User: The target is a MIP18 family-like domain-containing protein from Chloroflexota.

Target sequence: MNTRDVEQKLRHVIDPELGIDIVSLGLVYGIEVEGEDVHIAMTTTSPQCPMGEALVGMVESVLEYGERDGTTSVEVVFDPPWDVRMADMAALRQLGLVPR

Starting nanobody, numbered sequentially along the chain: QVQLAESGGGLVQAGGSLRLSCAASGRIEDFFLMGWFRQAPGKERDFVAGIIWIGDTTYYADSVKGRFTITRDNYKNTLYLQMDSLKPEDTAVYYCKGDYLDYSLGRLTDVWGQGTLVTVSS

Backbone model:
């Protein structure tokens, strides 16, 4: 499993408040793959996000799902703070923050 | 507390078919991932098939691709595993698993059923 495969799996993790996947929102700050082991650096929309633990659980679940023997680790970071402008253009349009 | 209960296991001849059901006590759409796992005697519990609640994306172990089909029915609050072209190697206890999204606690909770035995005779 490579970084691209990991990214595609993470696109199934939908932020429950915004309804957009965490990759398109720019919440995934880093993906490291070492053999079968995967490390994710991610953030939430704010440090007080009530669904932060659930998001981490979803990331862990989607990456451990299937026939993989490696480990998954997730680090939640708040530096730099997330800003909605980190979202990709499609996500910004879905949020109504840019013209079509 | 959300619970899962499997049914539909039994004895079947090789080449035959069987459908497993997994009834949920809570809303099935509140699960992030649901799936089927199996454990043959003397072996580890292995992944069989899974489904993601958003977009109904499905995943299968290579050993069951093209023979097994996972579906869910939100109306009946039930997950299914249709097993066709069964082989003696498919003999195992089959477990339903759900990753339940608890909005009130803000976390994901693993829920497992108790298992149902499938025996495939040659």

Reply: All structures and effects here are computed predictions, unconfirmed by experiment.

User: What happens on changing the binder's glycine 106 to glutamate?

Reply: Predicted affinity is about the same, so the starting design remains the baseline. Gly106, in CDR3, forms a backbone-to-backbone hydrogen bond with target Ala54. Glutamate instead rests against target Pro50 and Met51, apparently an even trade.

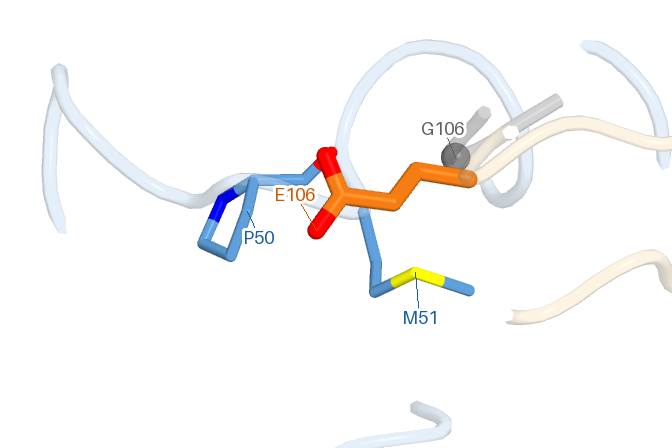
Glycine 106 to glutamate, with the old residue in gray, the new in orange, and target Pro50 and Met51 in blue. Only one of the repeated predictions is pictured each time, with dashes for its possible hydrogen bonds; the description keeps to bonds found in a majority of the models.

User: What about tyrosine 103 to tryptophan, also in CDR3?

Reply: The change is predicted to be tolerated, without benefit, and is not kept. Tyr103 lies against target Met51. The larger ring holds that contact and also reaches target Pro16, but covering this extra surface seems to add little.

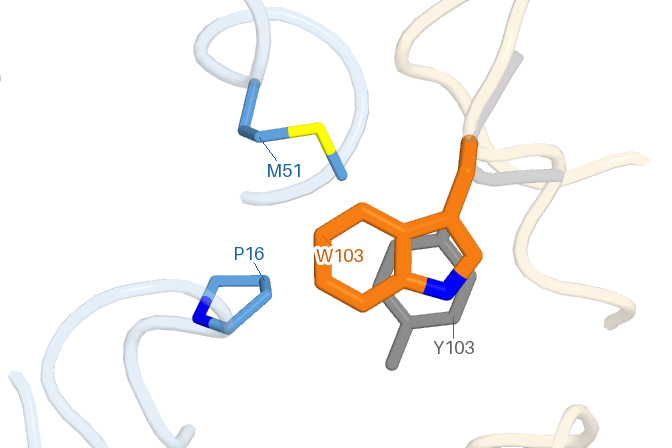
Tyrosine 103 to tryptophan, beside target Pro16 and Met51.

User: Suppose a mutant combines phenylalanine 32 to arginine, aspartate 99 to asparagine and tyrosine 103 to aspartate.

Reply: Predicted affinity is far lower, and the baseline stands. There, Phe32 in CDR1 nestles among target His12, Val13, Met58 and Val62, while in CDR3 Asp99 hydrogen-bonds to target Ser61 and Tyr103 meets target Met51. The mutant cannot be placed reliably, so its contacts are unknown. Putting charges against largely nonpolar surface is a plausible cause, though no single change can be blamed.

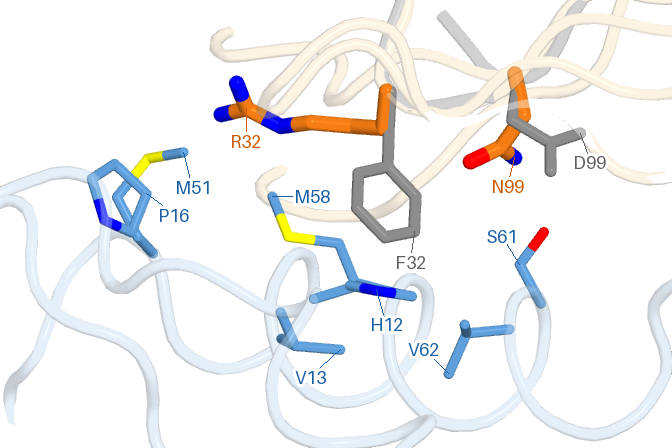
Phenylalanine 32 to arginine and aspartate 99 to asparagine, overlaid on the baseline pose, with target residues including His12, Met58, Ser61 and Val62.

User: And the binder's arginine 107 to lysine?

Reply: Predicted affinity holds steady, and arginine stays. Either side chain at this CDR3 position lies along target Glu53, as is reasonable for long, flexible, positively charged residues.

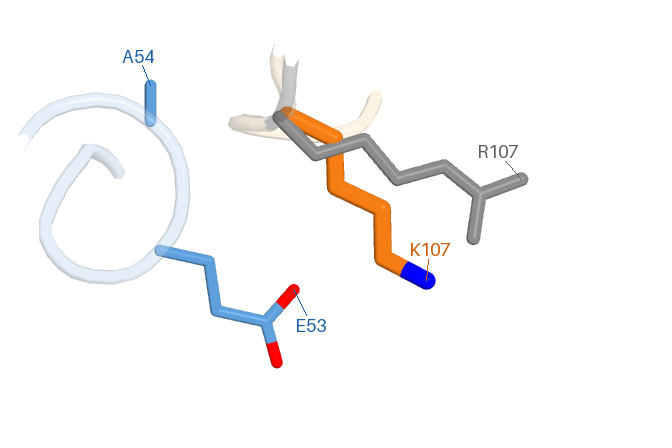
Arginine 107 to lysine, near target Glu53 and Ala54.

User: How does the binder fare with glycine 35 to methionine, arginine 107 to histidine and leucine 108 to threonine?

Reply: Together they are predicted to destabilize the complex severely, and none is kept. In the baseline, Gly35 in CDR1 grazes target Tyr65, Arg107 meets target Glu53, and Leu108 in CDR3 covers target Gly57 and Met58. No dependable arrangement emerges for the mutant. Methionine may crowd its surroundings, or threonine may cover the target helix poorly, but the effects cannot be separated.

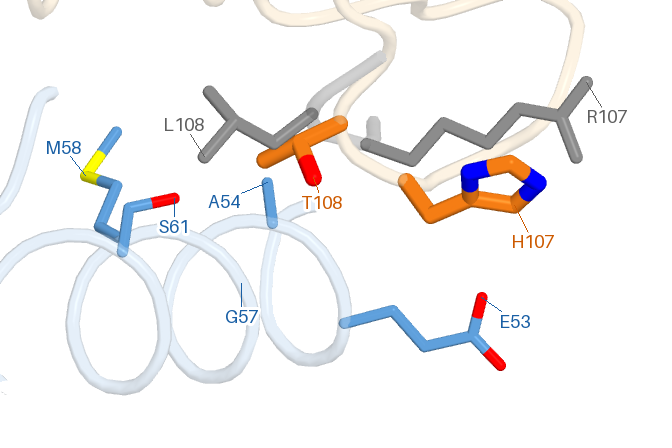
Leucine 108 to threonine and arginine 107 to histidine, with target Glu53, Ala54, Gly57, Met58 and Ser61.

User: What does phenylalanine 32 to methionine do by itself?

Reply: Predicted affinity decreases sharply, so the binder keeps Phe32. Its ring sits among target His12, Val13, Met58 and Val62, whereas with methionine the binding mode becomes uncertain. Methionine is also hydrophobic, which suggests that this site needs the breadth and rigidity of a ring as well.

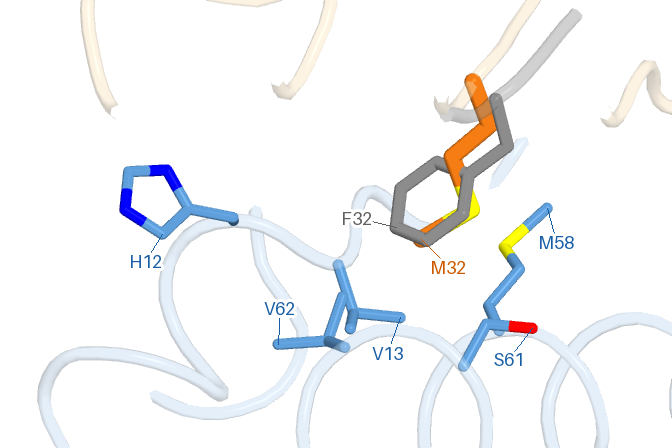
Phenylalanine 32 to methionine, among target His12, Val13, Met58, Ser61 and Val62.

User: Next door in CDR1, what about leucine 33 to isoleucine?

Reply: Predicted affinity increases, and this mutant becomes the baseline. Leucine contacts target Tyr65, while isoleucine reaches target Ser61 and Val62 too. Elsewhere, binder Phe32 gains contact with target Ser61, and binder Leu101 loses contact with target Met58. The side chains are isomers, so branching closer to the backbone probably fits the end of this target helix better.

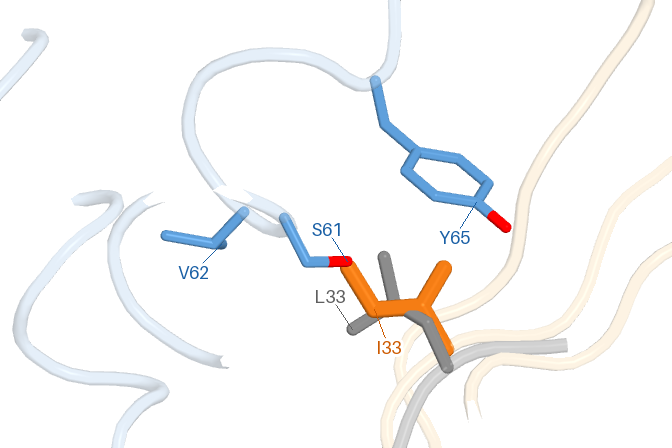
Leucine 33 to isoleucine, facing target Ser61, Val62 and Tyr65.

User: On that baseline, what follows from phenylalanine 32 to threonine?

Reply: It is predicted to be highly damaging and is dropped. The binder's ring now spans target His12, Val13, Met58, Ser61 and Val62, and the threonine mutant has no trustworthy placement. A short, partly polar side chain presumably cannot bridge those residues.

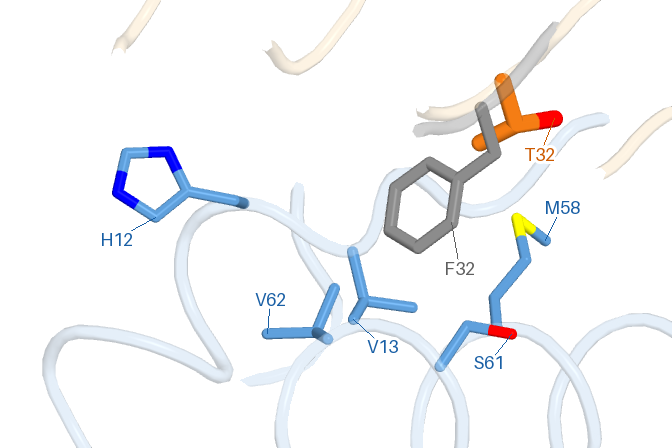
Phenylalanine 32 to threonine, with target His12, Val13, Met58, Ser61 and Val62.

User: Take phenylalanine 32 to glycine, glycine 35 to histidine and isoleucine 52 to valine together.

Reply: Predicted affinity is much lower, leaving the baseline as it is. The mutant removes the binder's Phe32 ring, adds bulk where Gly35 skims target Tyr65, and shortens Ile52, a CDR2 residue that leans on target His12. Its own contacts cannot be read with confidence. Losing the ring could be enough, given the single changes there, but the others may contribute.

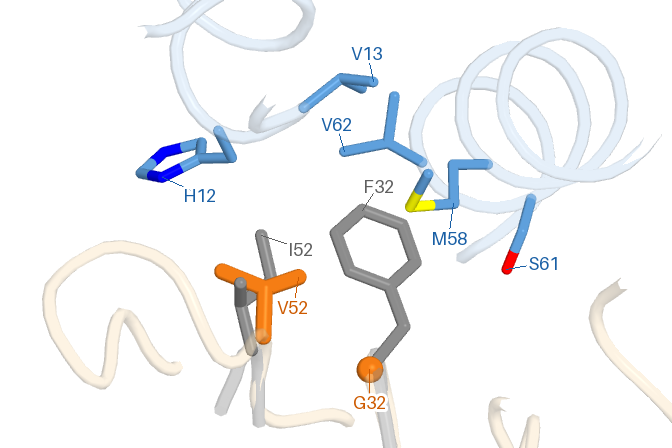
Phenylalanine 32 to glycine and isoleucine 52 to valine, superimposed on the baseline pose, with target residues including His12, Val13, Met58 and Val62.

User: What is the effect of arginine 107 to asparagine?

Reply: The change is predicted to be neutral and is not carried forward. Arginine's contact with target Glu53 gives way to a faint touch on target Ala54. A positive charge at this binder position therefore looks dispensable, despite the acidic neighbor.

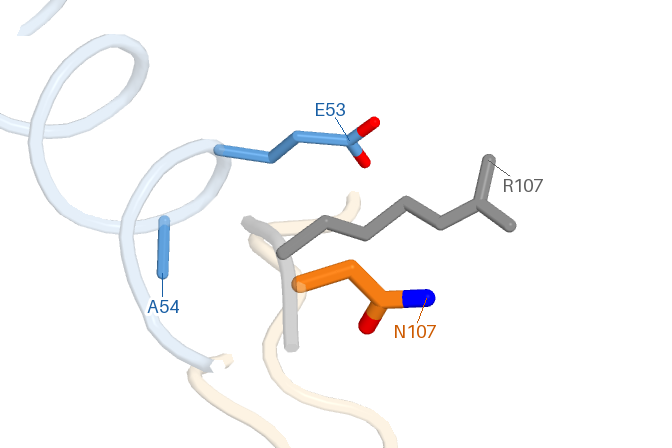
Arginine 107 to asparagine, beside target Glu53 and Ala54.

User: And isoleucine 33 to valine?

Reply: Predicted affinity decreases, so the binder retains Ile33. Valine still meets target Tyr65 but no longer reaches target Ser61 or Val62. It branches as isoleucine does and is a carbon shorter, suggesting that length matters along with shape.

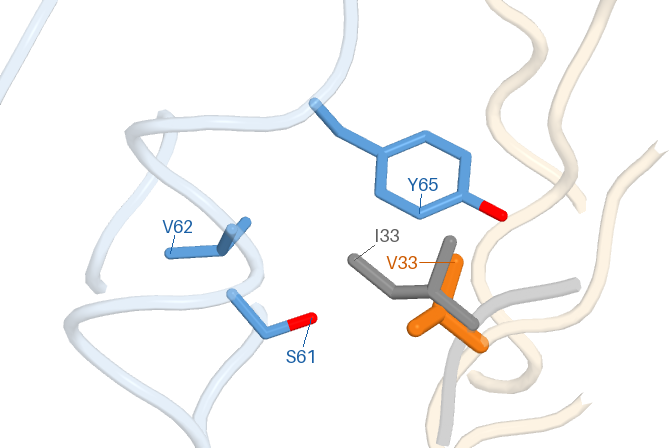
Isoleucine 33 to valine, near target Ser61, Val62 and Tyr65.

User: How about isoleucine 33 to aspartate?

Reply: This is predicted to destabilize the complex greatly and is discarded. Isoleucine fits against target Ser61, Val62 and Tyr65, but with aspartate the binder's position is unresolved. The likely cost is stripping water from a charged group at a mostly nonpolar site.

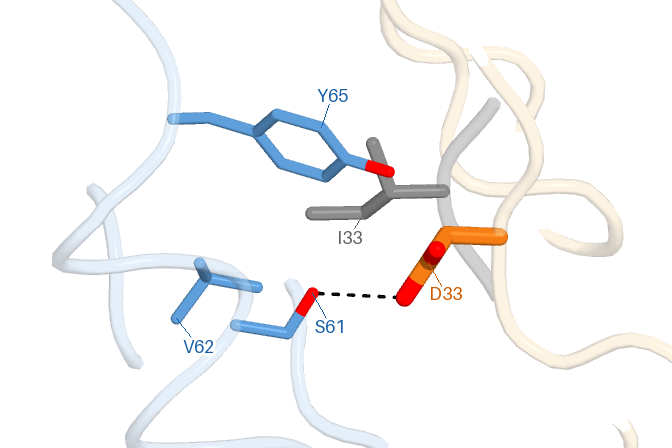
Isoleucine 33 to aspartate, with target Ser61, Val62 and Tyr65.

User: In CDR3, what comes of aspartate 110 to threonine?

Reply: Predicted affinity is far higher, and Thr110 joins Ile33 in the baseline. Neither aspartate nor threonine touches the target consistently, so direct contacts do not explain the gain. Elsewhere, binder Tyr59, Lys97 and Asp99 gain packing against target Lys9, Tyr65 and Ser61, respectively, while binder Ile33 loses target Ser61. Removing the charge may let CDR3 and its neighbors settle differently.

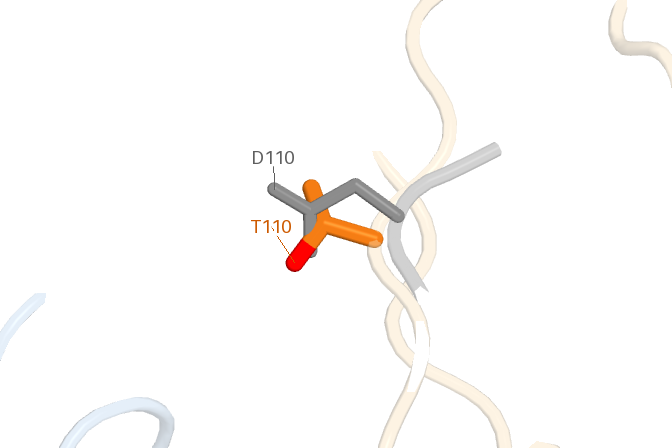
Aspartate 110 to threonine, with no target residue close enough to draw.

User: What about leucine 101 to valine in the same loop?

Reply: Predicted affinity is essentially unchanged, and the baseline keeps leucine. Leu101 only brushes target Met51 and Ala54, whereas valine sits against target Met58. That nonpolar contact brings no evident advantage alone.

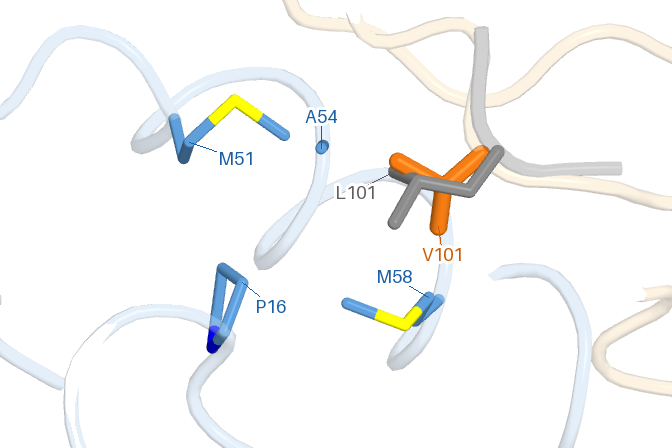
Leucine 101 to valine, among target Pro16, Met51, Ala54 and Met58.

User: How does isoleucine 33 to tryptophan compare?

Reply: It is predicted to be very damaging, so isoleucine stays. Ile33 contacts target Val62 and Tyr65, and tryptophan keeps only Tyr65. Binder Ile54 gains target Ile14, but binder Tyr59 and Asp99 lose their packing against target Lys9 and Ser61. The bulky ring probably pushes the surrounding interface out of register.

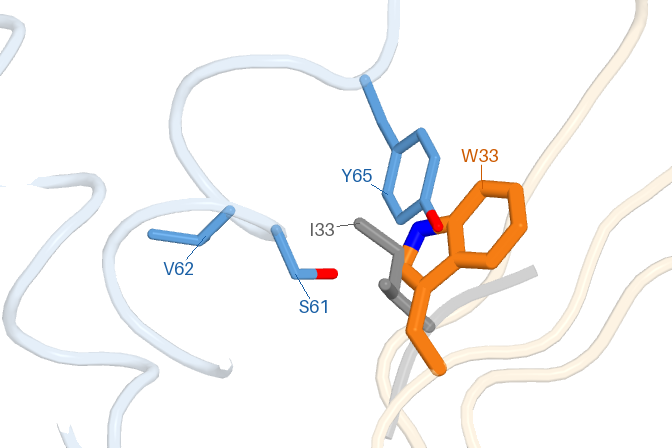
Isoleucine 33 to tryptophan, beside target Ser61, Val62 and Tyr65.

User: Suppose the binder takes tryptophan 53 to isoleucine, isoleucine 54 to arginine and leucine 101 to valine.

Reply: The combination is predicted to be advantageous, and all three enter the baseline. In CDR2, position 53 has no lasting target contact before or after, while Arg54 lies against target Ile14, which Ile54 does not hold steadily in the preceding baseline. Val101 again meets target Met58, and binder Tyr59 gains a hydrogen bond to target His12. Since valine alone is neutral, the gain probably involves the CDR2 changes, separately or in combination with it.

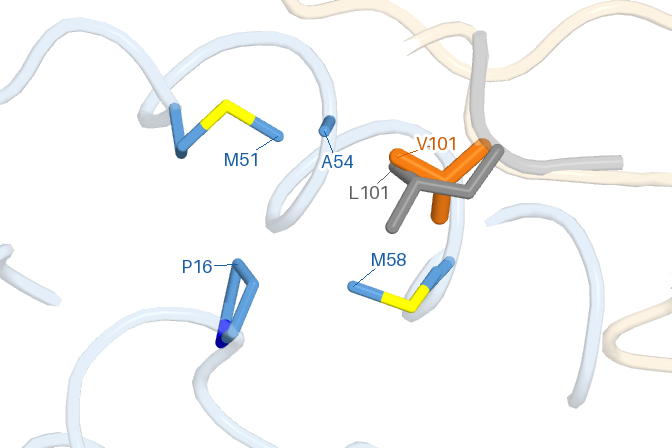
Leucine 101 to valine in the combined mutant, with target Pro16, Met51, Ala54 and Met58.

User: What about isoleucine 52 to leucine, tyrosine 59 to valine and leucine 108 to glutamate?

Reply: Predicted affinity decreases steeply, and none is adopted. Leu52 preserves the contact with target His12. Val59, in CDR2, gives up tyrosine's contact with target Lys9 and hydrogen bond to His12, and scarcely reaches target Tyr65 and Gly66. Glu108 still covers target Gly57 and Met58 and hydrogen-bonds to target Ser61, but binder Asp99 loses its bond to that serine. Binder Phe32 and Ile33 also lose target Val13 and Val62, respectively. Both the missing tyrosine and competition for the serine could contribute.

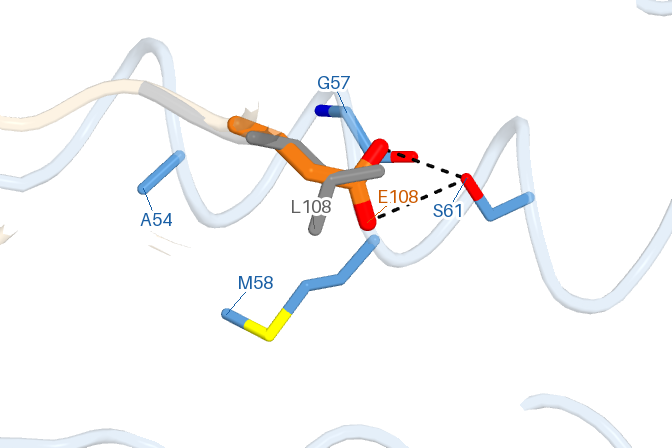
Leucine 108 to glutamate, near target Ala54, Gly57, Met58 and Ser61.

User: And isoleucine 52 to asparagine?

Reply: Predicted affinity is lower, so the binder keeps Ile52. Asparagine still touches target His12, but binder Tyr59 loses its hydrogen bond to that histidine, and binder Asp99 no longer packs against target Tyr65. A nonpolar side chain here may help hold the neighboring contacts in place.

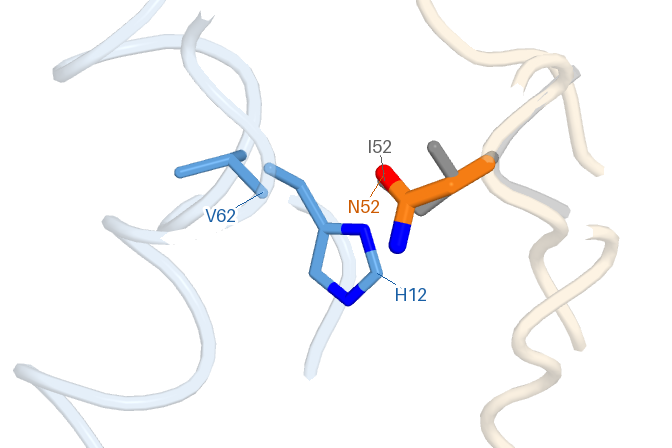
Isoleucine 52 to asparagine, with target His12 and Val62.

User: Which design comes out best overall?

Reply: It carries leucine 33 to isoleucine, tryptophan 53 to isoleucine, isoleucine 54 to arginine, leucine 101 to valine and aspartate 110 to threonine. Its predicted affinity is far higher than the starting design's, and its interface is modelled with confidence.

Final sequence: QVQLAESGGGLVQAGGSLRLSCAASGRIEDFFIMGWFRQAPGKERDFVAGIIIRGDTTYYADSVKGRFTITRDNYKNTLYLQMDSLKPEDTAVYYCKGDYVDYSLGRLTTVWGQGTLVTVSS

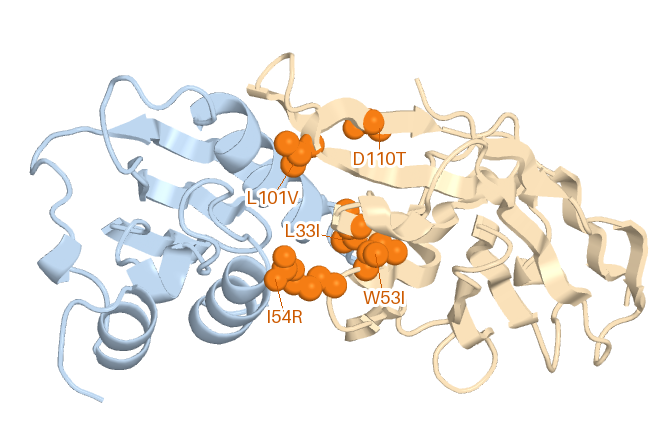
The whole final complex, with the target pale blue, the binder pale orange and side chains that differ from the start as orange spheres.

User: What does this target want from a binder?

Reply: The predictions favor a closely fitted hydrophobic center in CDR1: phenylalanine at 32 against target His12, Val13, Met58 and Val62, and isoleucine at 33 against target Val62 and Tyr65. Binder Phe37, Phe47 and Lys97 also surround that tyrosine, and nonpolar Ile52 is preferred to asparagine beside target His12.

The best model also keeps binder Tyr59 hydrogen-bonded to target His12, binder Asp99 bonded to target Ser61 and Tyr65, and binder Leu108 over target Gly57 and Met58, though these positions are changed only in combinations. Threonine is strongly favored over aspartate at binder position 110 despite making no steady contact, and Ile53, Arg54 and Val101 are favored as a set. Binder positions 103, 106 and 107 tolerate the single changes tried, without gain.

The predictions argue against replacing the binder's ring at 32, putting a shorter, charged or much bulkier residue at 33, or making 52 polar. More tentatively, they disfavor bulk at 35, a small residue at 59 and polar residues at 108.